# Reviewing a minibinder against a streptococcal diaminopimelate epimerase

The target is a Streptococcus protein annotated as diaminopimelate epimerase, and the sequence used may be a single domain of it.

Target sequence: MKEKIYHPQLEHSAKNMGSGGLEVLSTPALVAFMENLAYEVLQENLPKGQSSVGTQISIEHLAASPIHQTIRIQINEWKKDGRKHIFTLQAYANQTLLATAQHTRYIVDVERFLGKLS

Starting minibinder, 68 residues: HSLLFSDFAGRLRIDIEFDPDTLRITSLSVEADGDRREFTLRFKRRFDGNFSFADAVAALIYRFFRRN

Structure prediction before any mutation:
Amino acid sequence: MKEKIYHPQLEHSAKNMGSGGLEVLSTPALVAFMENLAYEVLQENLPKGQSSVGTQISIEHLAASPIHQTIRIQINEWKKDGRKHIFTLQAYANQTLLATAQHTRYIVDVERFLGKLS
Amino acid sequence: HSLLFSDFAGRLRIDIEFDPDTLRITSLSVEADGDRREFTLRFKRRFDGNFSFADAVAALIYRFFRRN
Repeated sequence: MKEKIYHPQLEHSAKNMGSGGLEVLSTPALVAFMENLAYEVLQENLPKGQSSVGTQISIEHLAASPIHQTIRIQINEWKKDGRKHIFTLQAYANQTLLATAQHTRYIVDVERFLGKLS
Repeated sequence: HSLLFSDFAGRLRIDIEFDPDTLRITSLSVEADGDRREFTLRFKRRFDGNFSFADAVAALIYRFFRRN
């Protein structure tokens, strides 16, 4: 099971990310951490010239945590369907479940995908 | 302003889908305390480091809780 430890900083608070007025870990920060983990795990197994783009996120943010609290994010399930990779993730502060998510990434050829953007 | 009461006052669910072939967001919704809203947000995903789901989520939360 893949997991990563995150150390949120004040810029990741709801106050500083514009999603609230409190110094608690924001939902956008959790999304960024979850996408980061899924991206890194997938990238480790891709040949040069390939990457992935996020195509879907569904997140339930269930509990607050203080901004100084260390966060553990883990991949509970990883499915491959052709070029799609579907991740189920959870975020914890100690033993408290903060969020659950499903996140889909799509394998792309970097040069071909960048050609679509121009 | 009511943004103080949006600081995770309850369970929050966010759903975003993006079509990599058309470069469009195809689904965008927020739900809090049983109040669910769908949004239309048009932007192109760029692979230059300026786009992320986190930015989309921040924009959605801001719009959802500023609905007065």

The site combined an exposed target strand, G54 to H61, with a helical surface bearing T27, P28, V31 and A32, and a flanking patch at F113, K116 and L117. The starting binder paired its first strand with the target's, laid its helix against the helical surface, and reached the patch with loops.

Every structure and outcome here was computed, and no binding was measured. Each candidate carried one or more binder substitutions and was compared with the incumbent, the best design up to that point.

## The helix and surrounding loops

The first candidate carried V57T, and the modelled interaction got stronger. Like the valine, this helix threonine packed against target T27, P28 and V31, while binder I14 gained contact with target I59. Threonine keeps valine's branched shape but swaps a methyl for a hydroxyl, which may suit a partly polar surface, although no new hydrogen bond appeared. This candidate became the incumbent.

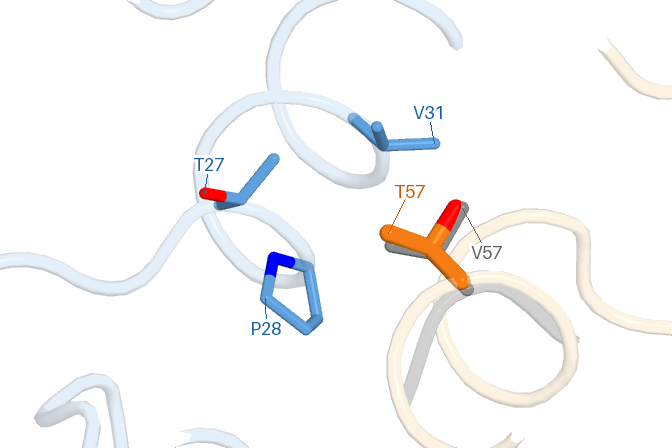
V57T beside target T27, P28 and V31, with the old side chain gray, the new one orange and target residues blue. The close-ups each come from a single predicted structure, whose polar contacts are dashed; the text counts only contacts that most of the models share.

The next combined F47Y, G49M and A54I, and the predicted effect was strongly negative. No reliable bound arrangement emerged. In the incumbent, loop residue F47 had rested on target F113, G49 had made no consistent contact, and helix residue A54 had sat against target P28 and A32. Isoleucine may have been too bulky for that spot, but the three changes could not be separated, and all were dropped.

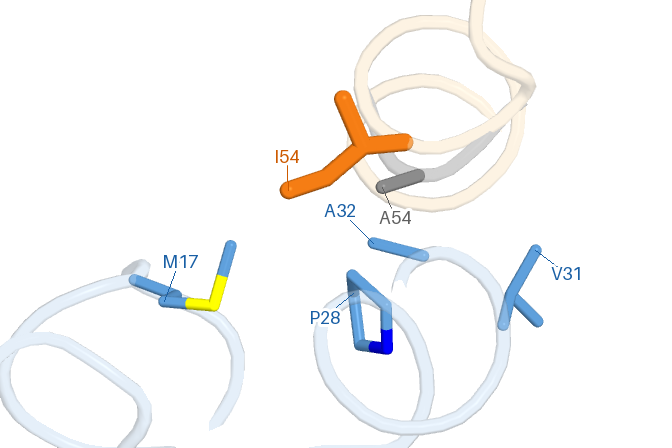
A54I with target M17, P28, V31 and A32.

F8A left the modelled interaction essentially unchanged. The phenylalanine, in the binder's N-terminal loop, had packed against target A63 and A64, whereas alanine only grazed target H61 and L62. Binder A54 also lost contact with target P28. The ring apparently contributed little, but removing it gained nothing, so F8 stayed.

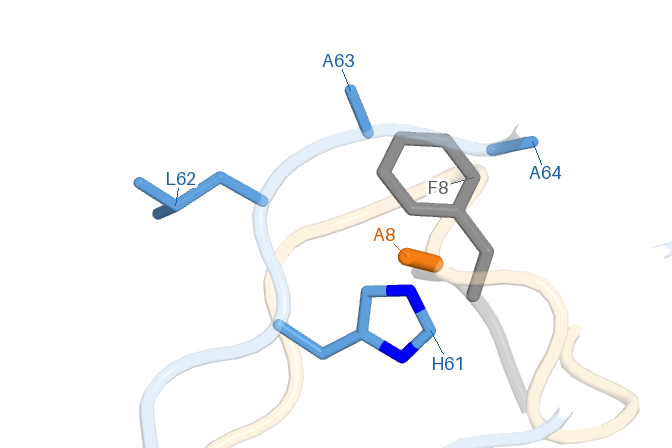
F8A with target H61, L62, A63 and A64.

With G10Y, in the same loop, the modelled interaction got weaker. Glycine had brushed target H61, and the much larger tyrosine did no more than brush H61 and L62. These contacts did not explain the loss, though the loop may have needed a backbone shape that glycine adopts easily. G10 was retained.

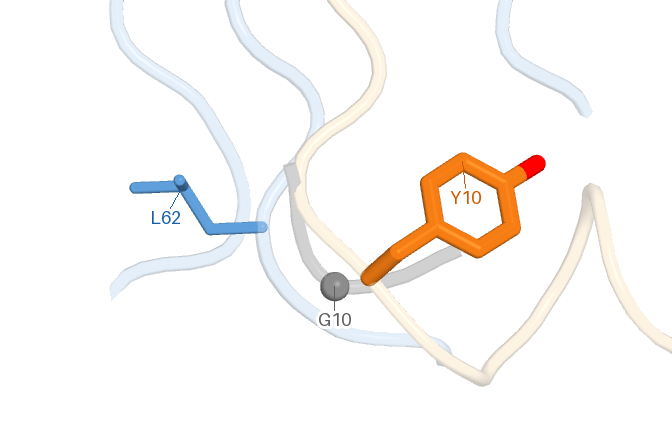
G10Y near target L62.

F53S had a large negative predicted effect. The helix phenylalanine had lain against target G54, T55, Q56, I57 and H103, and with serine the binder could no longer be placed with confidence. A small polar side chain presumably could not replace the broad nonpolar surface of the ring. The incumbent stood.

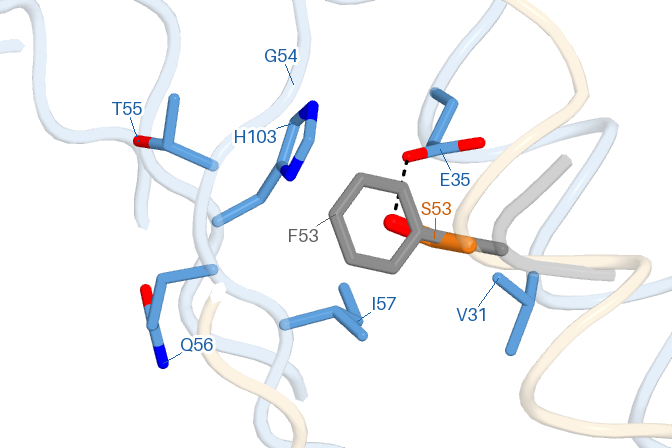
F53S with target V31, E35, G54, T55, Q56, I57 and H103.

## The entry to the paired strand and other positions

R11P, G49K and F65E came together, and the modelled interaction strengthened. At the end of the loop leading into the binder's strand, R11 had only skimmed target H61, while proline packed against target E60 and L62. Binder R13 lost its packing on E60. Neither loop position 49 nor helix position 65 held a steady target contact before or after.

Proline may have steadied the approach to the strand, and the new charges may have suited solvent-facing positions, but no substitution could be credited alone. All three joined V57T in the new incumbent.

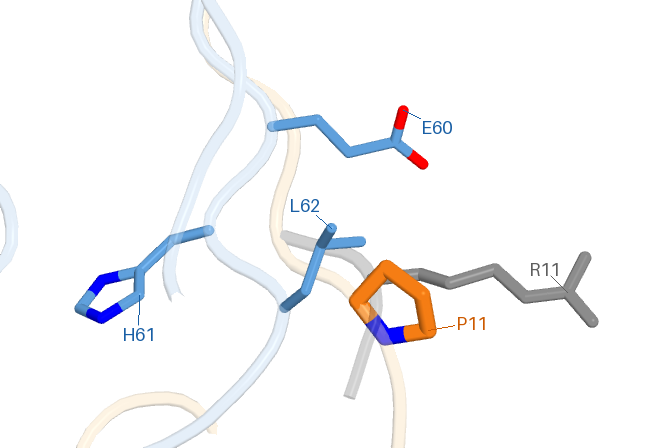
R11P with target E60, H61 and L62.

The predicted effect of S6G was neutral. Serine, in the N-terminal loop, had packed against target L22, and glycine made no lasting contact. Elsewhere, binder L4 met target H61, binder R13 returned to target E60, and binder P20 formed a backbone hydrogen bond to target K116. The serine contact seemed dispensable or easily offset, and the substitution was not adopted.

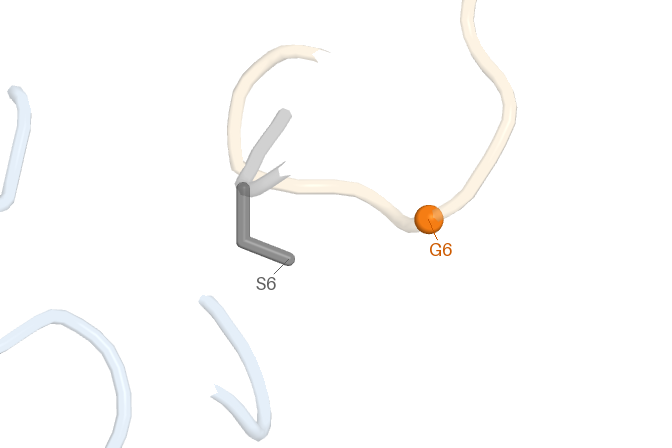
S6G, with the old binder laid onto the new pose and no target residue close enough to be drawn.

A candidate with R13A, D15F and F47R made the modelled interaction much weaker. Strand position 13 touched the target only lightly with either side chain. Further along the strand, D15 had hydrogen bonded to target S58, and phenylalanine replaced that bond with packing on Q56 and S58. F47 had packed against target F113 and L117, but arginine merely grazed L117. Binder E17 and A54 also lost their contacts with target Q56 and P28, respectively.

Losing a polar pairing and putting a charge beside a hydrophobic patch were both plausible causes, though neither was isolated. None of these substitutions was kept.

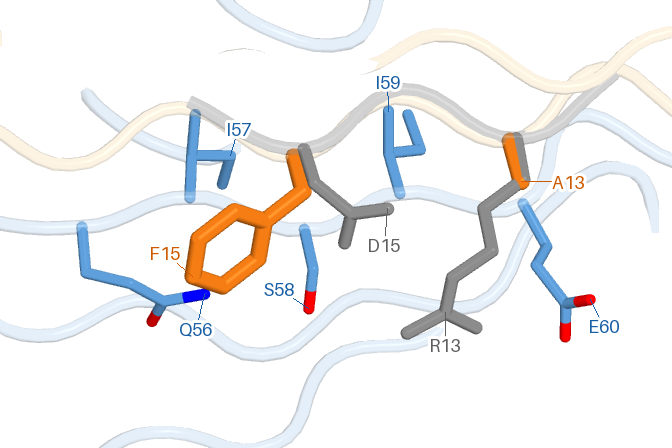
D15F and R13A with target Q56, I57, S58, I59 and E60.

For P11S, the predicted effect was negative. Proline's packing against target E60 and L62 gave way to glancing contact with E60, H61 and L62. Binder R13 regained target E60 and binder P20 bonded to target K116, without making up the difference. This suggested that proline's compact ring or its backbone restraint was useful, and P11 remained.

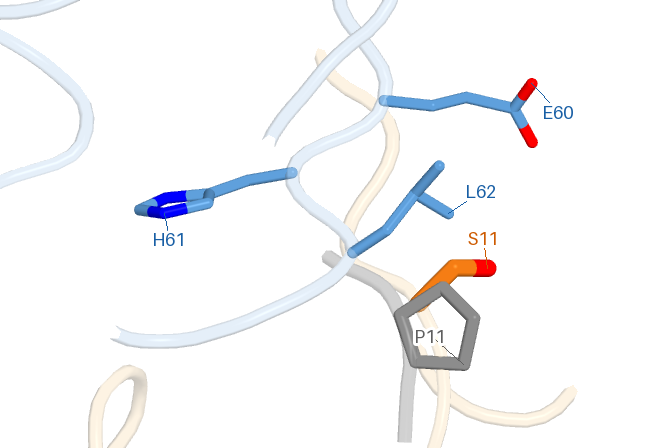
P11S with target E60, H61 and L62.

P11E weakened the modelled interaction sharply. Glutamate lost the packing on target E60 and L62 and only brushed H61, although binder R13 again reached E60. Like serine, it removed the proline ring. It also brought a negative charge near target E60, which could explain why it fared worse than serine. The incumbent was unchanged.

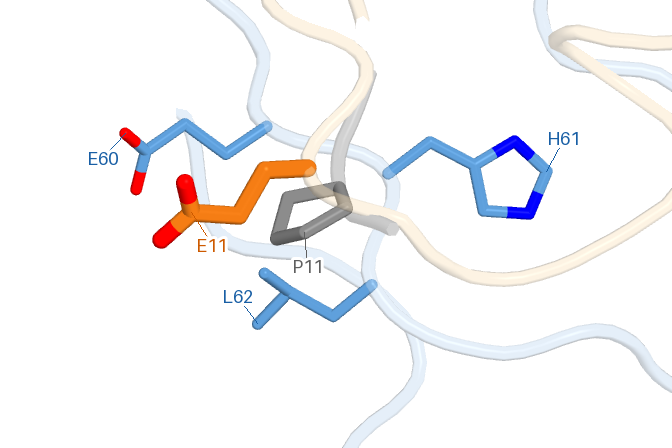
P11E with target E60, H61 and L62.

## Along the target strand and its neighboring loops

Returning to the helix, F53Y made the modelled interaction far weaker. Tyrosine still packed against target G54, T55, Q56, I57 and H103, and even hydrogen bonded to the backbone of G54, T55 and Q56. Only phenylalanine's contact with target E35 disappeared.

The contacts alone did not account for so large a loss. One possibility is that the new bonds failed to repay the cost of stripping water from the hydroxyl and fitting it into a tight space. Together with the serine result, this pointed to a preference for a large, wholly nonpolar side chain. F53 was kept.

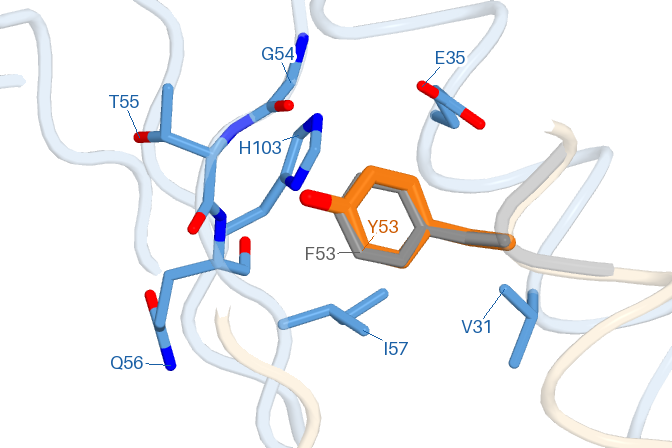
F53Y with target V31, E35, G54, T55, Q56, I57 and H103.

L12Q, in the binder's strand, had a negative predicted effect. The backbone hydrogen bond to target H61 survived, but leucine's packing against target T27 did not. Binder D7, F8 and R13 picked up contacts with target L22, L62 and E60, respectively. Polar glutamine was probably a poorer fit on this face of the strand, even with the pairing intact, and leucine stayed.

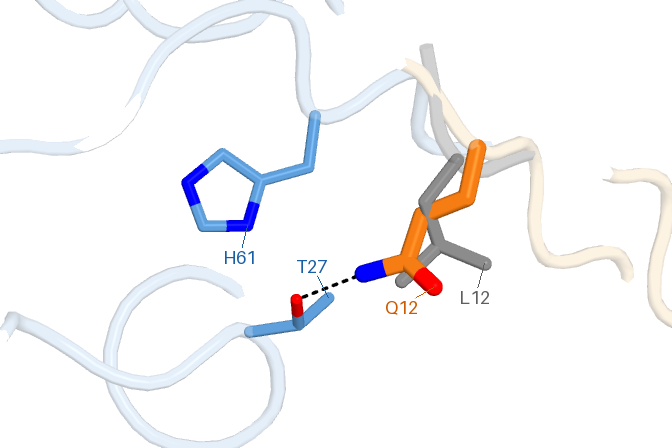
L12Q with target T27 and H61.

F8I made no appreciable difference to the modelled interaction. In this comparison neither side chain held a steady target contact, and the only gain was a backbone hydrogen bond from binder P20 to target K116. As with alanine, the result suggested a tolerant loop position. The incumbent kept its phenylalanine.

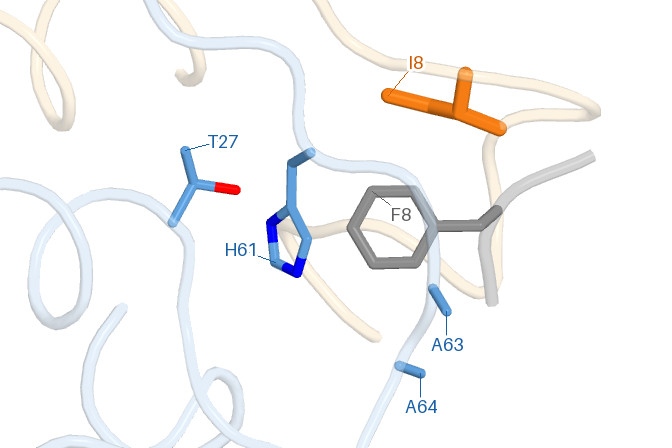
F8I with target T27, H61, A63 and A64.

The predicted effect of I14V was positive. This strand position kept its backbone hydrogen bond to target I59, while the shorter side chain stopped packing against that residue, so the contacts offered no direct explanation. Valine retains the branching that favors strands, and removing a methyl may have eased crowding. I14V was carried into the new incumbent.

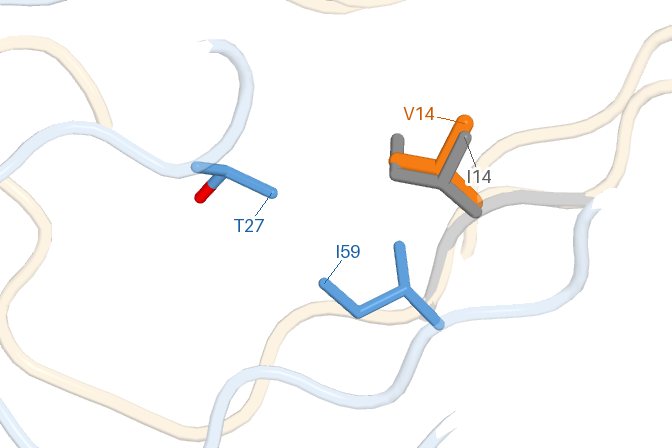
I14V with target T27 and I59.

After I16M, the modelled interaction was considerably weaker. Both side chains packed against target I57, and the backbone hydrogen bond to it persisted. Binder V14 gained packing on target I59 and binder P20 on target T55, while the backbone bond to target K116 passed from binder D21 to P20. Little in this explained the drop, but flexible, unbranched methionine may have supported the strand less well. I16 remained.

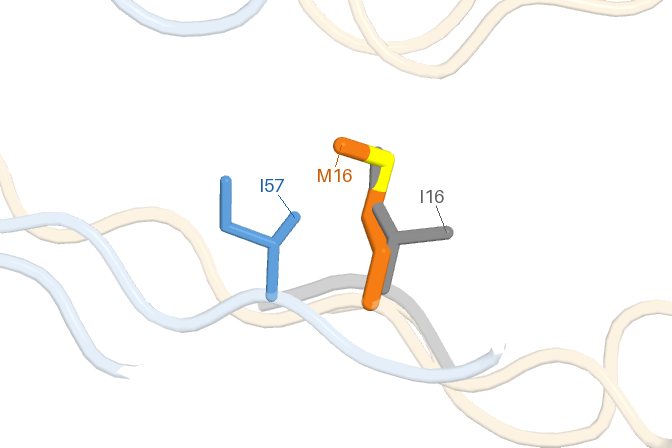
I16M with target I57.

L3N, S6A and F8L, all in the N-terminal loop, together had a negative predicted effect. Positions 3 and 6 had lacked steady contacts in this comparison; asparagine now grazed target V24 and alanine packed against target L22. Meanwhile, leucine at position 8 lost phenylalanine's packing on target L62 and A63. Since alanine and isoleucine had been tolerated there, that loss was not a convincing explanation by itself. The cause stayed unresolved, and the candidate was set aside.

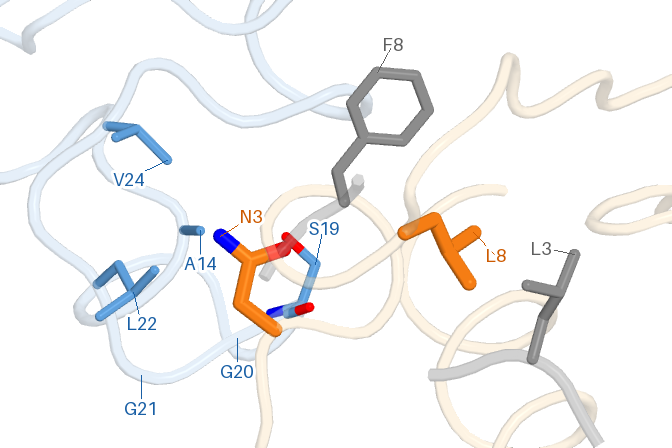
F8L and L3N, with the old binder laid onto the new pose, beside target A14, S19, G20, G21, L22 and V24.

## The resulting design and its site

The best design overall carried R11P, I14V, G49K, V57T and F65E. Its modelled interaction was far stronger than that of the starting design, and its interface was predicted with confidence.

Final sequence: HSLLFSDFAGPLRVDIEFDPDTLRITSLSVEADGDRREFTLRFKRRFDKNFSFADATAALIYRFERRN

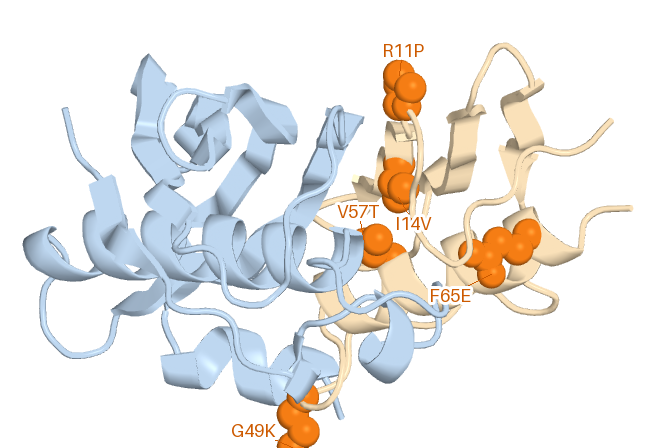
The whole final complex, with the target pale blue, the binder pale orange and side chains that differ from the start as orange spheres.

The predictions favored a binder strand whose positions 12, 14, 16 and 18 paired backbone to backbone with target H61, I59, I57 and T55. Side chains still mattered where that pairing held: leucine was preferred to glutamine at 12, valine to isoleucine at 14, and isoleucine to methionine at 16. Proline suited position 11, beside target E60 and L62, and glycine was preferred to tyrosine at 10. Positions 6 and 8 tolerated the single substitutions tried.

On the binder's helix, the predictions favored phenylalanine at 53, against target G54 to I57 and H103, and threonine over valine at 57, against target T27, P28 and V31. They also supported keeping a small residue at 54, a hydrogen-bonding partner for target S58 at 15, and a nonpolar ring at 47 for target F113 and L117, although these positions were only changed in combinations. The changes they argued against most clearly were serine or tyrosine at 53, methionine at 16, and glutamate at 11 beside the target's acidic E60.